# Tuning a minibinder against an AsnC family regulator

The starting design was a helical minibinder of 90 residues, modeled against an AsnC family transcriptional regulator from an unclassified Mesorhizobium. The target sequence may represent one domain of that protein.

Target: MLVEDATISYAELGERVCLSPPAAHERVKRLRRSGAIRGTAVIIDPKAVKKPLLTFVHIDTKGWGKTPELMAVSQYPEVEEIHSVAGDTCLLLKVRTEDTRALEGLLARLYETPGVTSTRSYVVLSTYLERPVQPEITAQWPTPRHMATPLY

Starting design: GPEELEREAVELFAEFTRAGINLRGMRRFERELLREAPDDPEARRILRRQLRRGKHPEILFLRVLNLFLEHGRLRFFRRVFRRFLRRLQQ

Predicted starting complex, target first:
């Protein structure tokens, strides 16, 4: 059953890029060998796994934010992403929790970590766009208005 | 229902974070909760559990919010909090 779903996916890919299913499959294999494709995954509705509350958590730390103690929060399945962002050794987490009680528990664990000084939570009220990285590149960005009429 | 109450709790937390309330402001809000709760023994019991001093306003607010939610007192919490917010904007 899952194998059949994967085969259907290659057939659909071939239709989009005007390739036969065998040719699309071979192109995907080449992309995997090069490392351009890192894997495949099922896209899951967060409500189906009881994690409807999406929050971005900005963490301020003393010293290095990438301590083993802080990185250990990756053990929680609610933590989907951990990023080091520009600034005073700050981290940004993307988390999905069941509710505000679970979010409280996660924040409490963060504050138990040595070096964490504060958090700022950005609770997502609505998501208007969420998608994987796109391979296309914008061909032309708008020209700044002050350059629209060059003087010679 | 329970989903509506959780949505309301999320909105109240968002209001808190957007307002930028510091620790002094959070402690002032806690005092107003205690002052306003003389007619509700369960709410007073909740607040007595939270007399412990915290250093981080965000988690302190969320902890108190969740306690009131769990004890069926979210509407009382909301009323006091939104009045407190209005006073801060004066």
């Amino acid at each position: 059953m899952l194998v059949e779903d994967a085969t259907i996916s290659y057939a659909e890919l071939g239709e989009r890029v005007c390739l036969s299913p065998p040719a699309a499959h071979e192109r995907v294999k080449r992309l995997r060998r090069s490392g351009a494709i890192r894997g495949t995954a099922v896209i899951i509705d967060p409500k189906a796994v009881k994690k409807p509350l999406l929050t971005f958590v900005h963490i301020d730390t003393k010293g290095w934010g990438k301590t083993p103690e802080l990185m250990a929060v990756s053990q929680y399945p609610e933590v989907e992403e951990i990023h080091s962002v520009a600034g005073d050794t700050c981290l940004l987490l993307k988390v999905r929790t069941e509710d505000t009680r679970a979010l409280e528990g996660l924040l409490a664990r963060l504050y138990e970590t040595p070096g964490v000084t504060s958090t700022r939570s950005y609770v997502v009220l609505s998501t208007y766009l969420e998608r994987p990285v796109q391979p296309e590149i914008t061909a032309q960005w708008p020209t700044p208005r002050h350059m629209a009429t060059p003087l010679y | 229902g329970p989903e509506e109450l959780e949505r309301e709790a999320v909105e109240l937390f968002a209001e808190f974070t957007r307002a930028g309330i510091n620790l002094r402001g959070m402690r002032r809000f806690e005092r107003e909760l205690l002052r306003e709760a003389p007619d509700d023994p369960e709410a007073r019991r909740i607040l007595r559990r939270q007399l412990r001093r915290g250093k981080h306003p965000e988690i302190l607010f969320l902890r108190v919010l969740n306690l009131f939610l769990e004890h069926g007192r979210l509407r009382f919490f909301r009323r006091v909090f939104r009045r407190f917010l209005r006073r801060l904007q004066q």

The binder laid its first and fourth helices across a target helix and the strands beside it. From helix 1, E6 met target D99 and T100, V10 touched target L53, and F13 rested on target L103, S121 and V123. Along helix 4, E58 hydrogen-bonded to a target strand, while I59, L62, R63, N66 and E70 followed the target helix from Y111 back to T100.

All structures and binding effects described here were computed, and none has been tested by experiment. Mutations always refer to the binder, and each candidate was built from, and compared with, the best design so far.

1. A14E with R63Q was predicted to leave binding about the same. In helix 1, E14 reached target L125, which alanine had only grazed. In helix 4, Q63 still lay against target E104 but lost arginine's salt bridge. The changes may have offset each other, or both may have mattered little. Neither was kept.

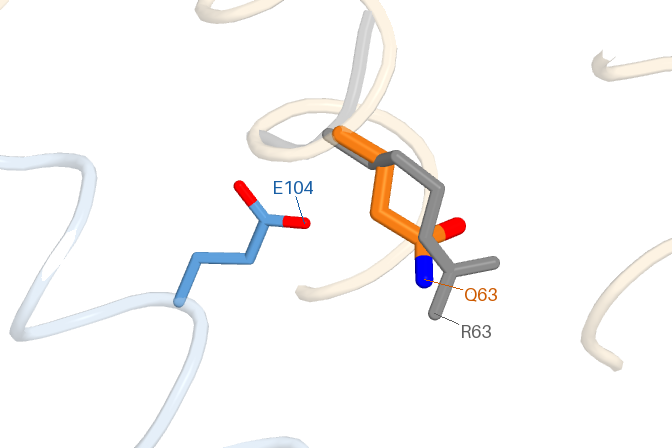
R63Q beside target E104, with the old side chain in gray, the new one in orange and target residues in blue. Here and below, any dashes link polar atoms that lie close in one sampled model; the text counts only contacts that most of the models share.

2. E6N scored level with the starting design. The shorter, neutral asparagine removed a negative charge near target D99, but gave up the hydrogen bonds to target T100, while binder A14 gained contact with target V123. Relief from repulsion may have balanced the lost bonds. E6 stayed.

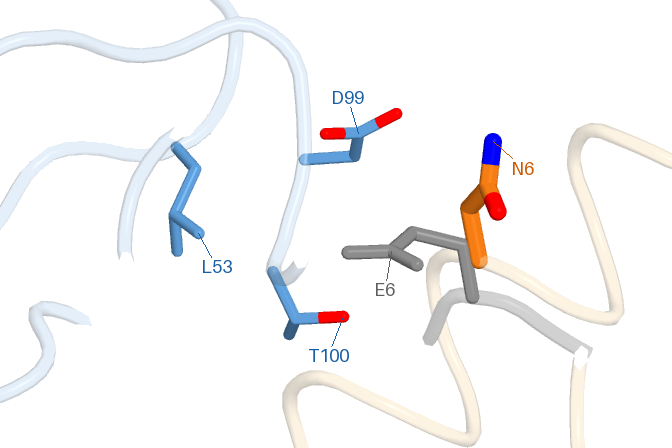
E6N with target L53, D99 and T100.

3. Combining T17D and N66H was expected to reduce affinity, and the candidate was dropped. It could not be placed reliably on the target. T17 had only brushed target S121, whereas N66 had hydrogen-bonded to target T100 and E104. A histidine ring may have fitted that polar site poorly, though the aspartate could also have contributed.

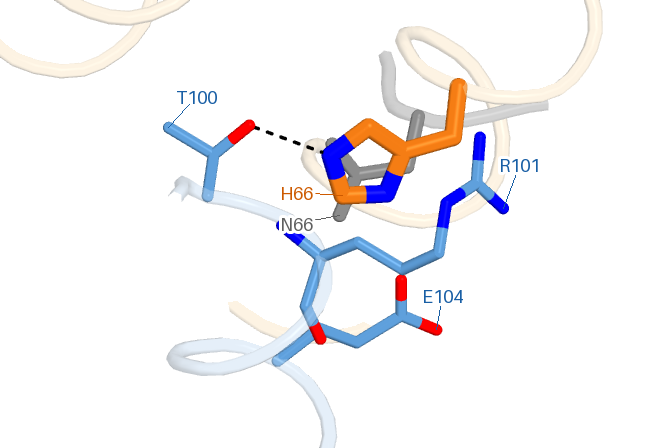
N66H with target T100, R101 and E104.

4. A43V with L60M scored above the starting design and became the best design so far. Neither position, in helices 3 and 4 respectively, touched the target consistently before or after. Binder E58 gained contact with target L107, and binder H56 lost a hydrogen bond to the backbone of target T117. The binder's internal packing may have shifted, but the contacts did not explain the gain.

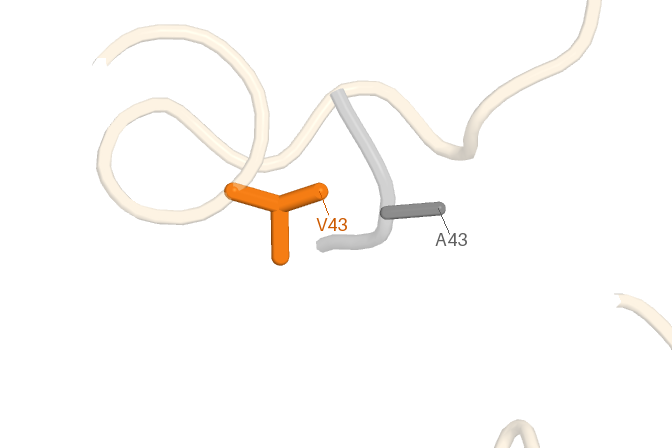
A43V, with the old binder laid onto the new pose and no target residue close enough to draw.

5. F13Y was predicted to weaken binding. Tyrosine kept phenylalanine's contacts with target L103, S121 and V123 and added a hydrogen bond to that serine. Burying a hydroxyl in this largely nonpolar patch may have cost more than the bond returned, so F13 remained.

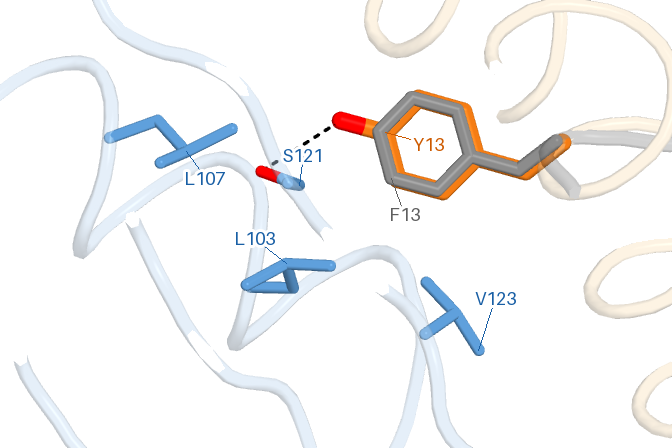
F13Y among target L103, L107, S121 and V123.

6. The candidate carrying A9F and E70R scored far below the best design so far and was discarded. No dependable binding arrangement emerged. A9 had sat at the edge of target T100, where a large ring might not fit, and E70 had formed a salt bridge with target R101, which arginine would be likely to repel. Either could account for the decline.

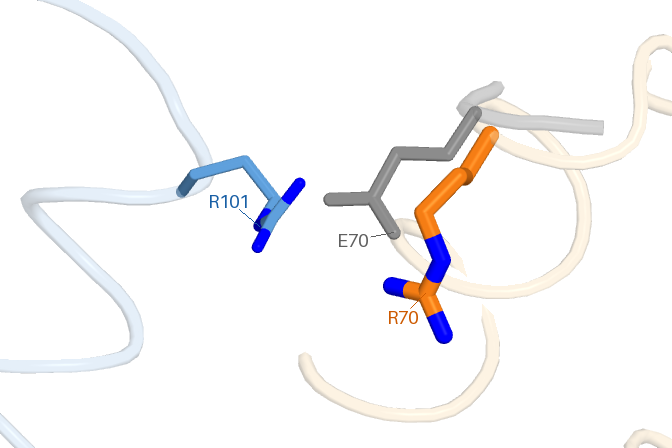
E70R next to target R101.

7. For L62F with E70Q, binding was predicted to weaken sharply. F62 added target L107 to leucine's contacts with target T100, L103 and E104, and Q70 reduced the salt bridge with target R101 to a hydrogen bond. Binder E58 gained a bond to the backbone of target R120, but binder V10 lost target L53 and F13 lost target L103. The ring may have nudged helix 1 away, although the lost charge could also have mattered. Both mutations were left behind.

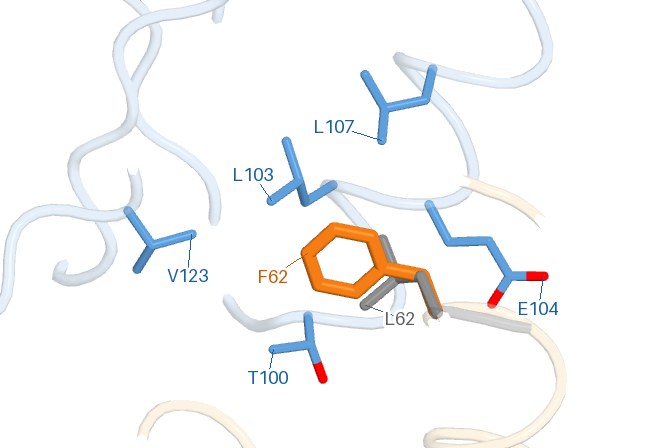
L62F among target T100, L103, E104, L107 and V123.

8. N66L plus E70W was expected to reduce affinity greatly and was not retained. The model found no convincing position for the binder. Leucine could not reproduce asparagine's hydrogen bonds to target T100 and E104, nor tryptophan the salt bridge to target R101, suggesting that this end of helix 4 needed polar side chains.

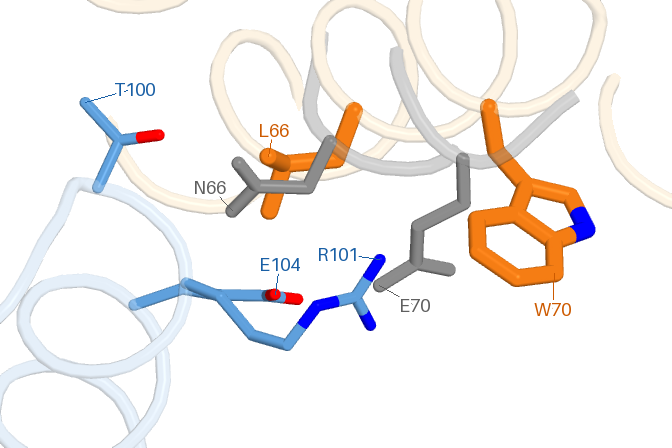
N66L and E70W with target T100, R101 and E104.

9. E58S together with N66P scored far below the best design so far, which stayed in place. The bound arrangement was again uncertain. Serine was probably too short to replace glutamate's hydrogen bonds to target T119 and S121. Proline would remove the bonds made by N66 and could also distort helix 4.

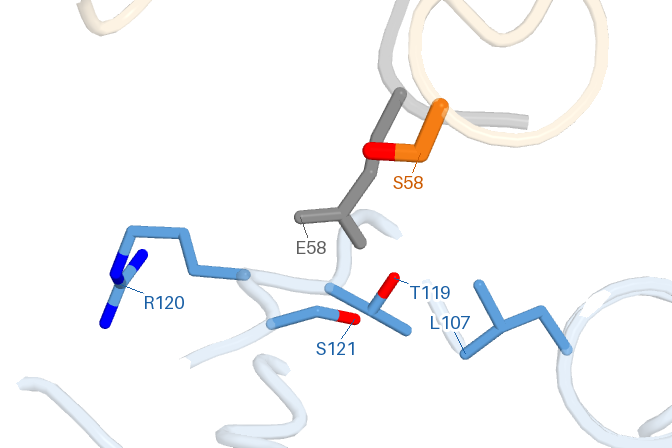
E58S with target L107, T119, R120 and S121.

10. With E58L and R63N came a large predicted weakening of binding, and the pair was set aside. No trustworthy complex was obtained. Leucine has no polar group to offer target T119 and S121, and asparagine has no charge to pair with target E104. Since R63Q had been tolerated in candidate 1, losing E58 seemed the likelier cause, though it was never changed alone.

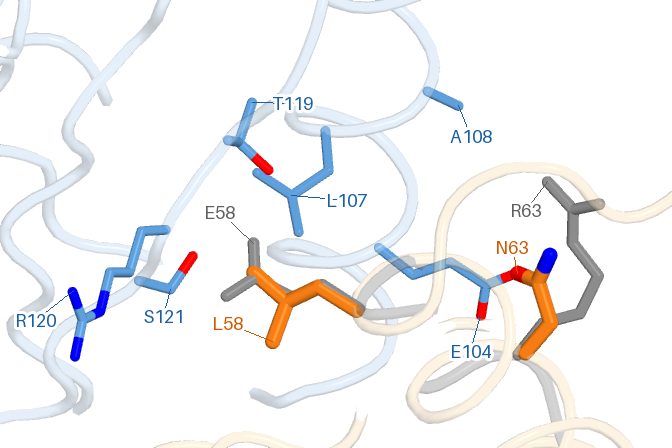
E58L and R63N, with the variant laid onto the earlier design's pose, near target E104, L107, A108, T119, R120 and S121.

11. E6Q with G20R was expected to enhance affinity, and both were carried forward. Q6 kept contact with target D99 and a hydrogen bond to target T100 while shedding the negative charge. In the loop after helix 1, R20 lay against target R120 despite their like charges, where glycine had made no lasting contact. Binder T17 now also touched target R120 and hydrogen-bonded to it and to the backbone of target S121. Less repulsion at one end of the helix and closer attachment at the other may both have helped.

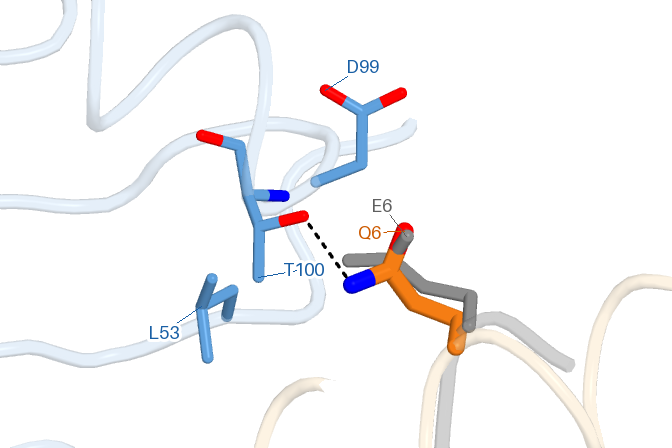
E6Q with target L53, D99 and T100.

12. Q6N scored far below the new best design, so glutamine stayed. One methylene shorter, asparagine lost the hydrogen bond to target T100 and hardly reached target D99. Farther along, binder V10 lost target V123, and T17 lost its packing on target R120 and its bond to target S121. Glutamine's reach apparently helped seat the whole helix. Unlike in candidate 2, there was no repulsion to relieve in exchange.

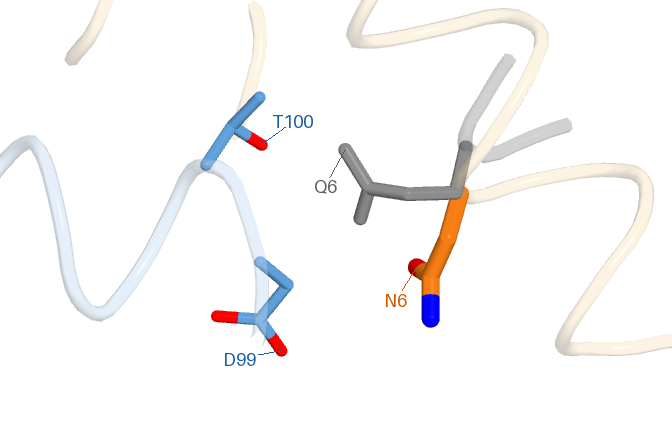
Q6N beside target D99 and T100.

13. I59L was predicted to strengthen binding and was adopted. Both side chains touched target L107, A108 and Y111, so the contacts alone gave no explanation. Leucine branches farther from the backbone and favors helices more than isoleucine does, which may have improved the fit or steadied helix 4.

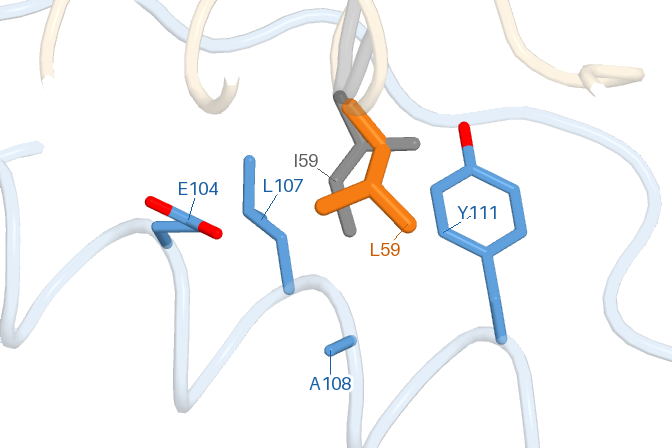
I59L with target E104, L107, A108 and Y111.

14. A steep reduction in affinity was expected for L62R, which was rejected. The candidate had no well-defined placement. Leucine had nestled against target T100, L103 and E104 in the middle of the interface. A long, charged side chain was probably hard to bury there, even with an acidic target residue nearby.

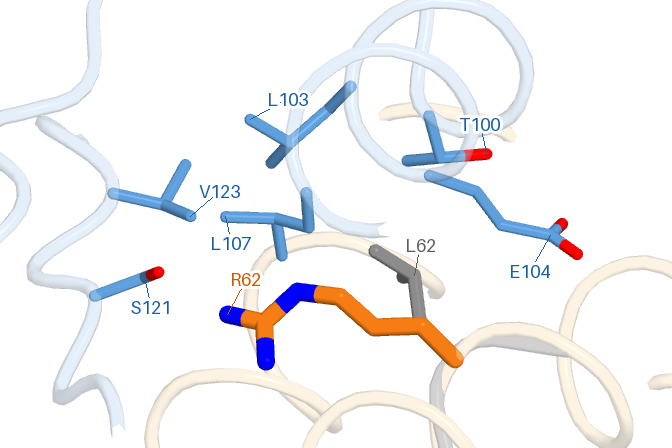
L62R among target T100, L103, E104, L107, S121 and V123.

15. E30A with H71A made no appreciable difference to predicted binding. Neither position, in helices 2 and 4 respectively, had steady contact with the target before or after, consistent with these side chains contributing little. The best design so far was unchanged.

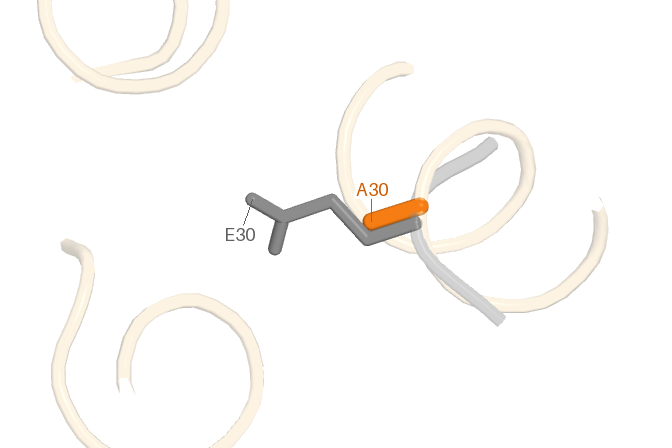
E30A, with no target residue close enough to draw.

16. Q6N paired with E70D scored below the best design so far and was not kept. D70 preserved the salt bridge with target R101, and binder L62 and L69 gained contacts with target L107 and R101 respectively. However, N6 lost the bond to target T100, and binder V10 and T17 loosened as in candidate 12, pointing to asparagine as the likelier cause.

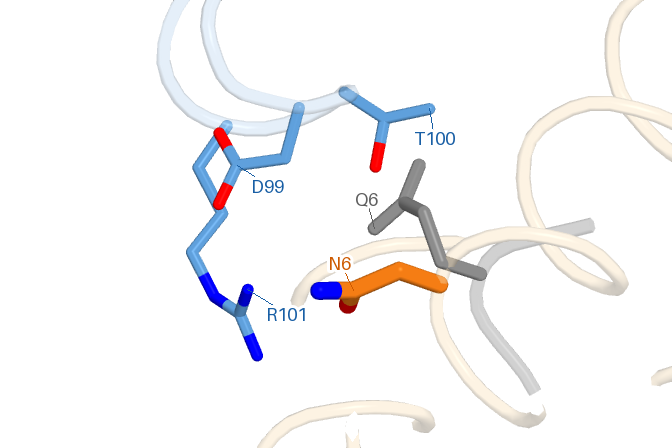
Q6N with target D99, T100 and R101.

17. Q6N with H71A was predicted to weaken binding, and this pair was also dropped. Position 71 remained off the interface, and N6 made no consistent target contact. Binder L62 gained target L107, but T17 lost its packing on target R120 and Y122 and its bond to target S121. The shorter side chain at position 6 again seemed to unsettle helix 1.

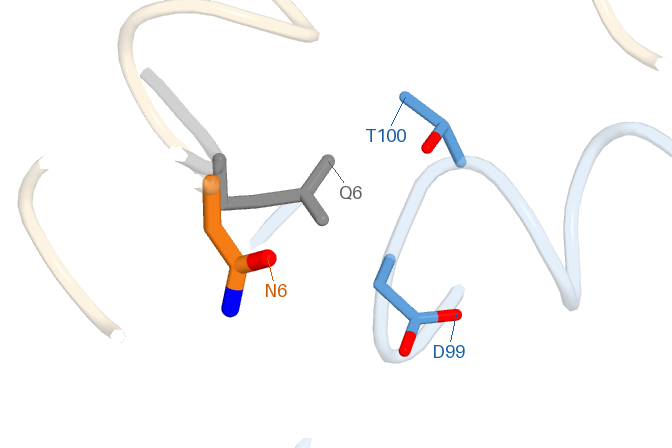
Q6N near target D99 and T100.

The best design overall was candidate 13, carrying E6Q, G20R, A43V, I59L and L60M. It scored far above the starting design, and its interface was predicted with confidence.

Final design: GPEELQREAVELFAEFTRARINLRGMRRFERELLREAPDDPEVRRILRRQLRRGKHPELMFLRVLNLFLEHGRLRFFRRVFRRFLRRLQQ

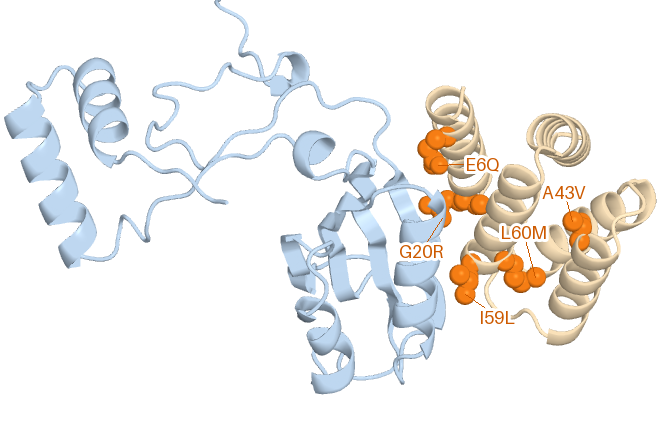
The whole final complex, with the target in pale blue, the binder in pale orange and side chains that differ from the start as orange spheres.

Against this target, the predictions favored a nonpolar center bordered by well-placed polar groups. In the center, binder F13 covered target L103 and V123, L62 sat against target L103, and L59 met target L107, A108 and Y111. Around them, the favored side chains were a long, neutral hydrogen-bonding one at binder position 6 for target T100, glutamate at 58 for target T119 and S121, asparagine at 66 for target T100 and E104, and an acid at 70 for target R101. Binder T17 and R20 extended the interface to target R120, while the salt bridge from R63 appeared less essential. The evidence for positions 17, 20, 58, 63, 66 and 70 came only from paired mutations, so it is less certain.

The predictions argued against adding a hydroxyl at 13, placing arginine at 62, shortening Q6, or stripping the polar partners from 58, 66 and 70. They favored a close fit over merely adding contacts.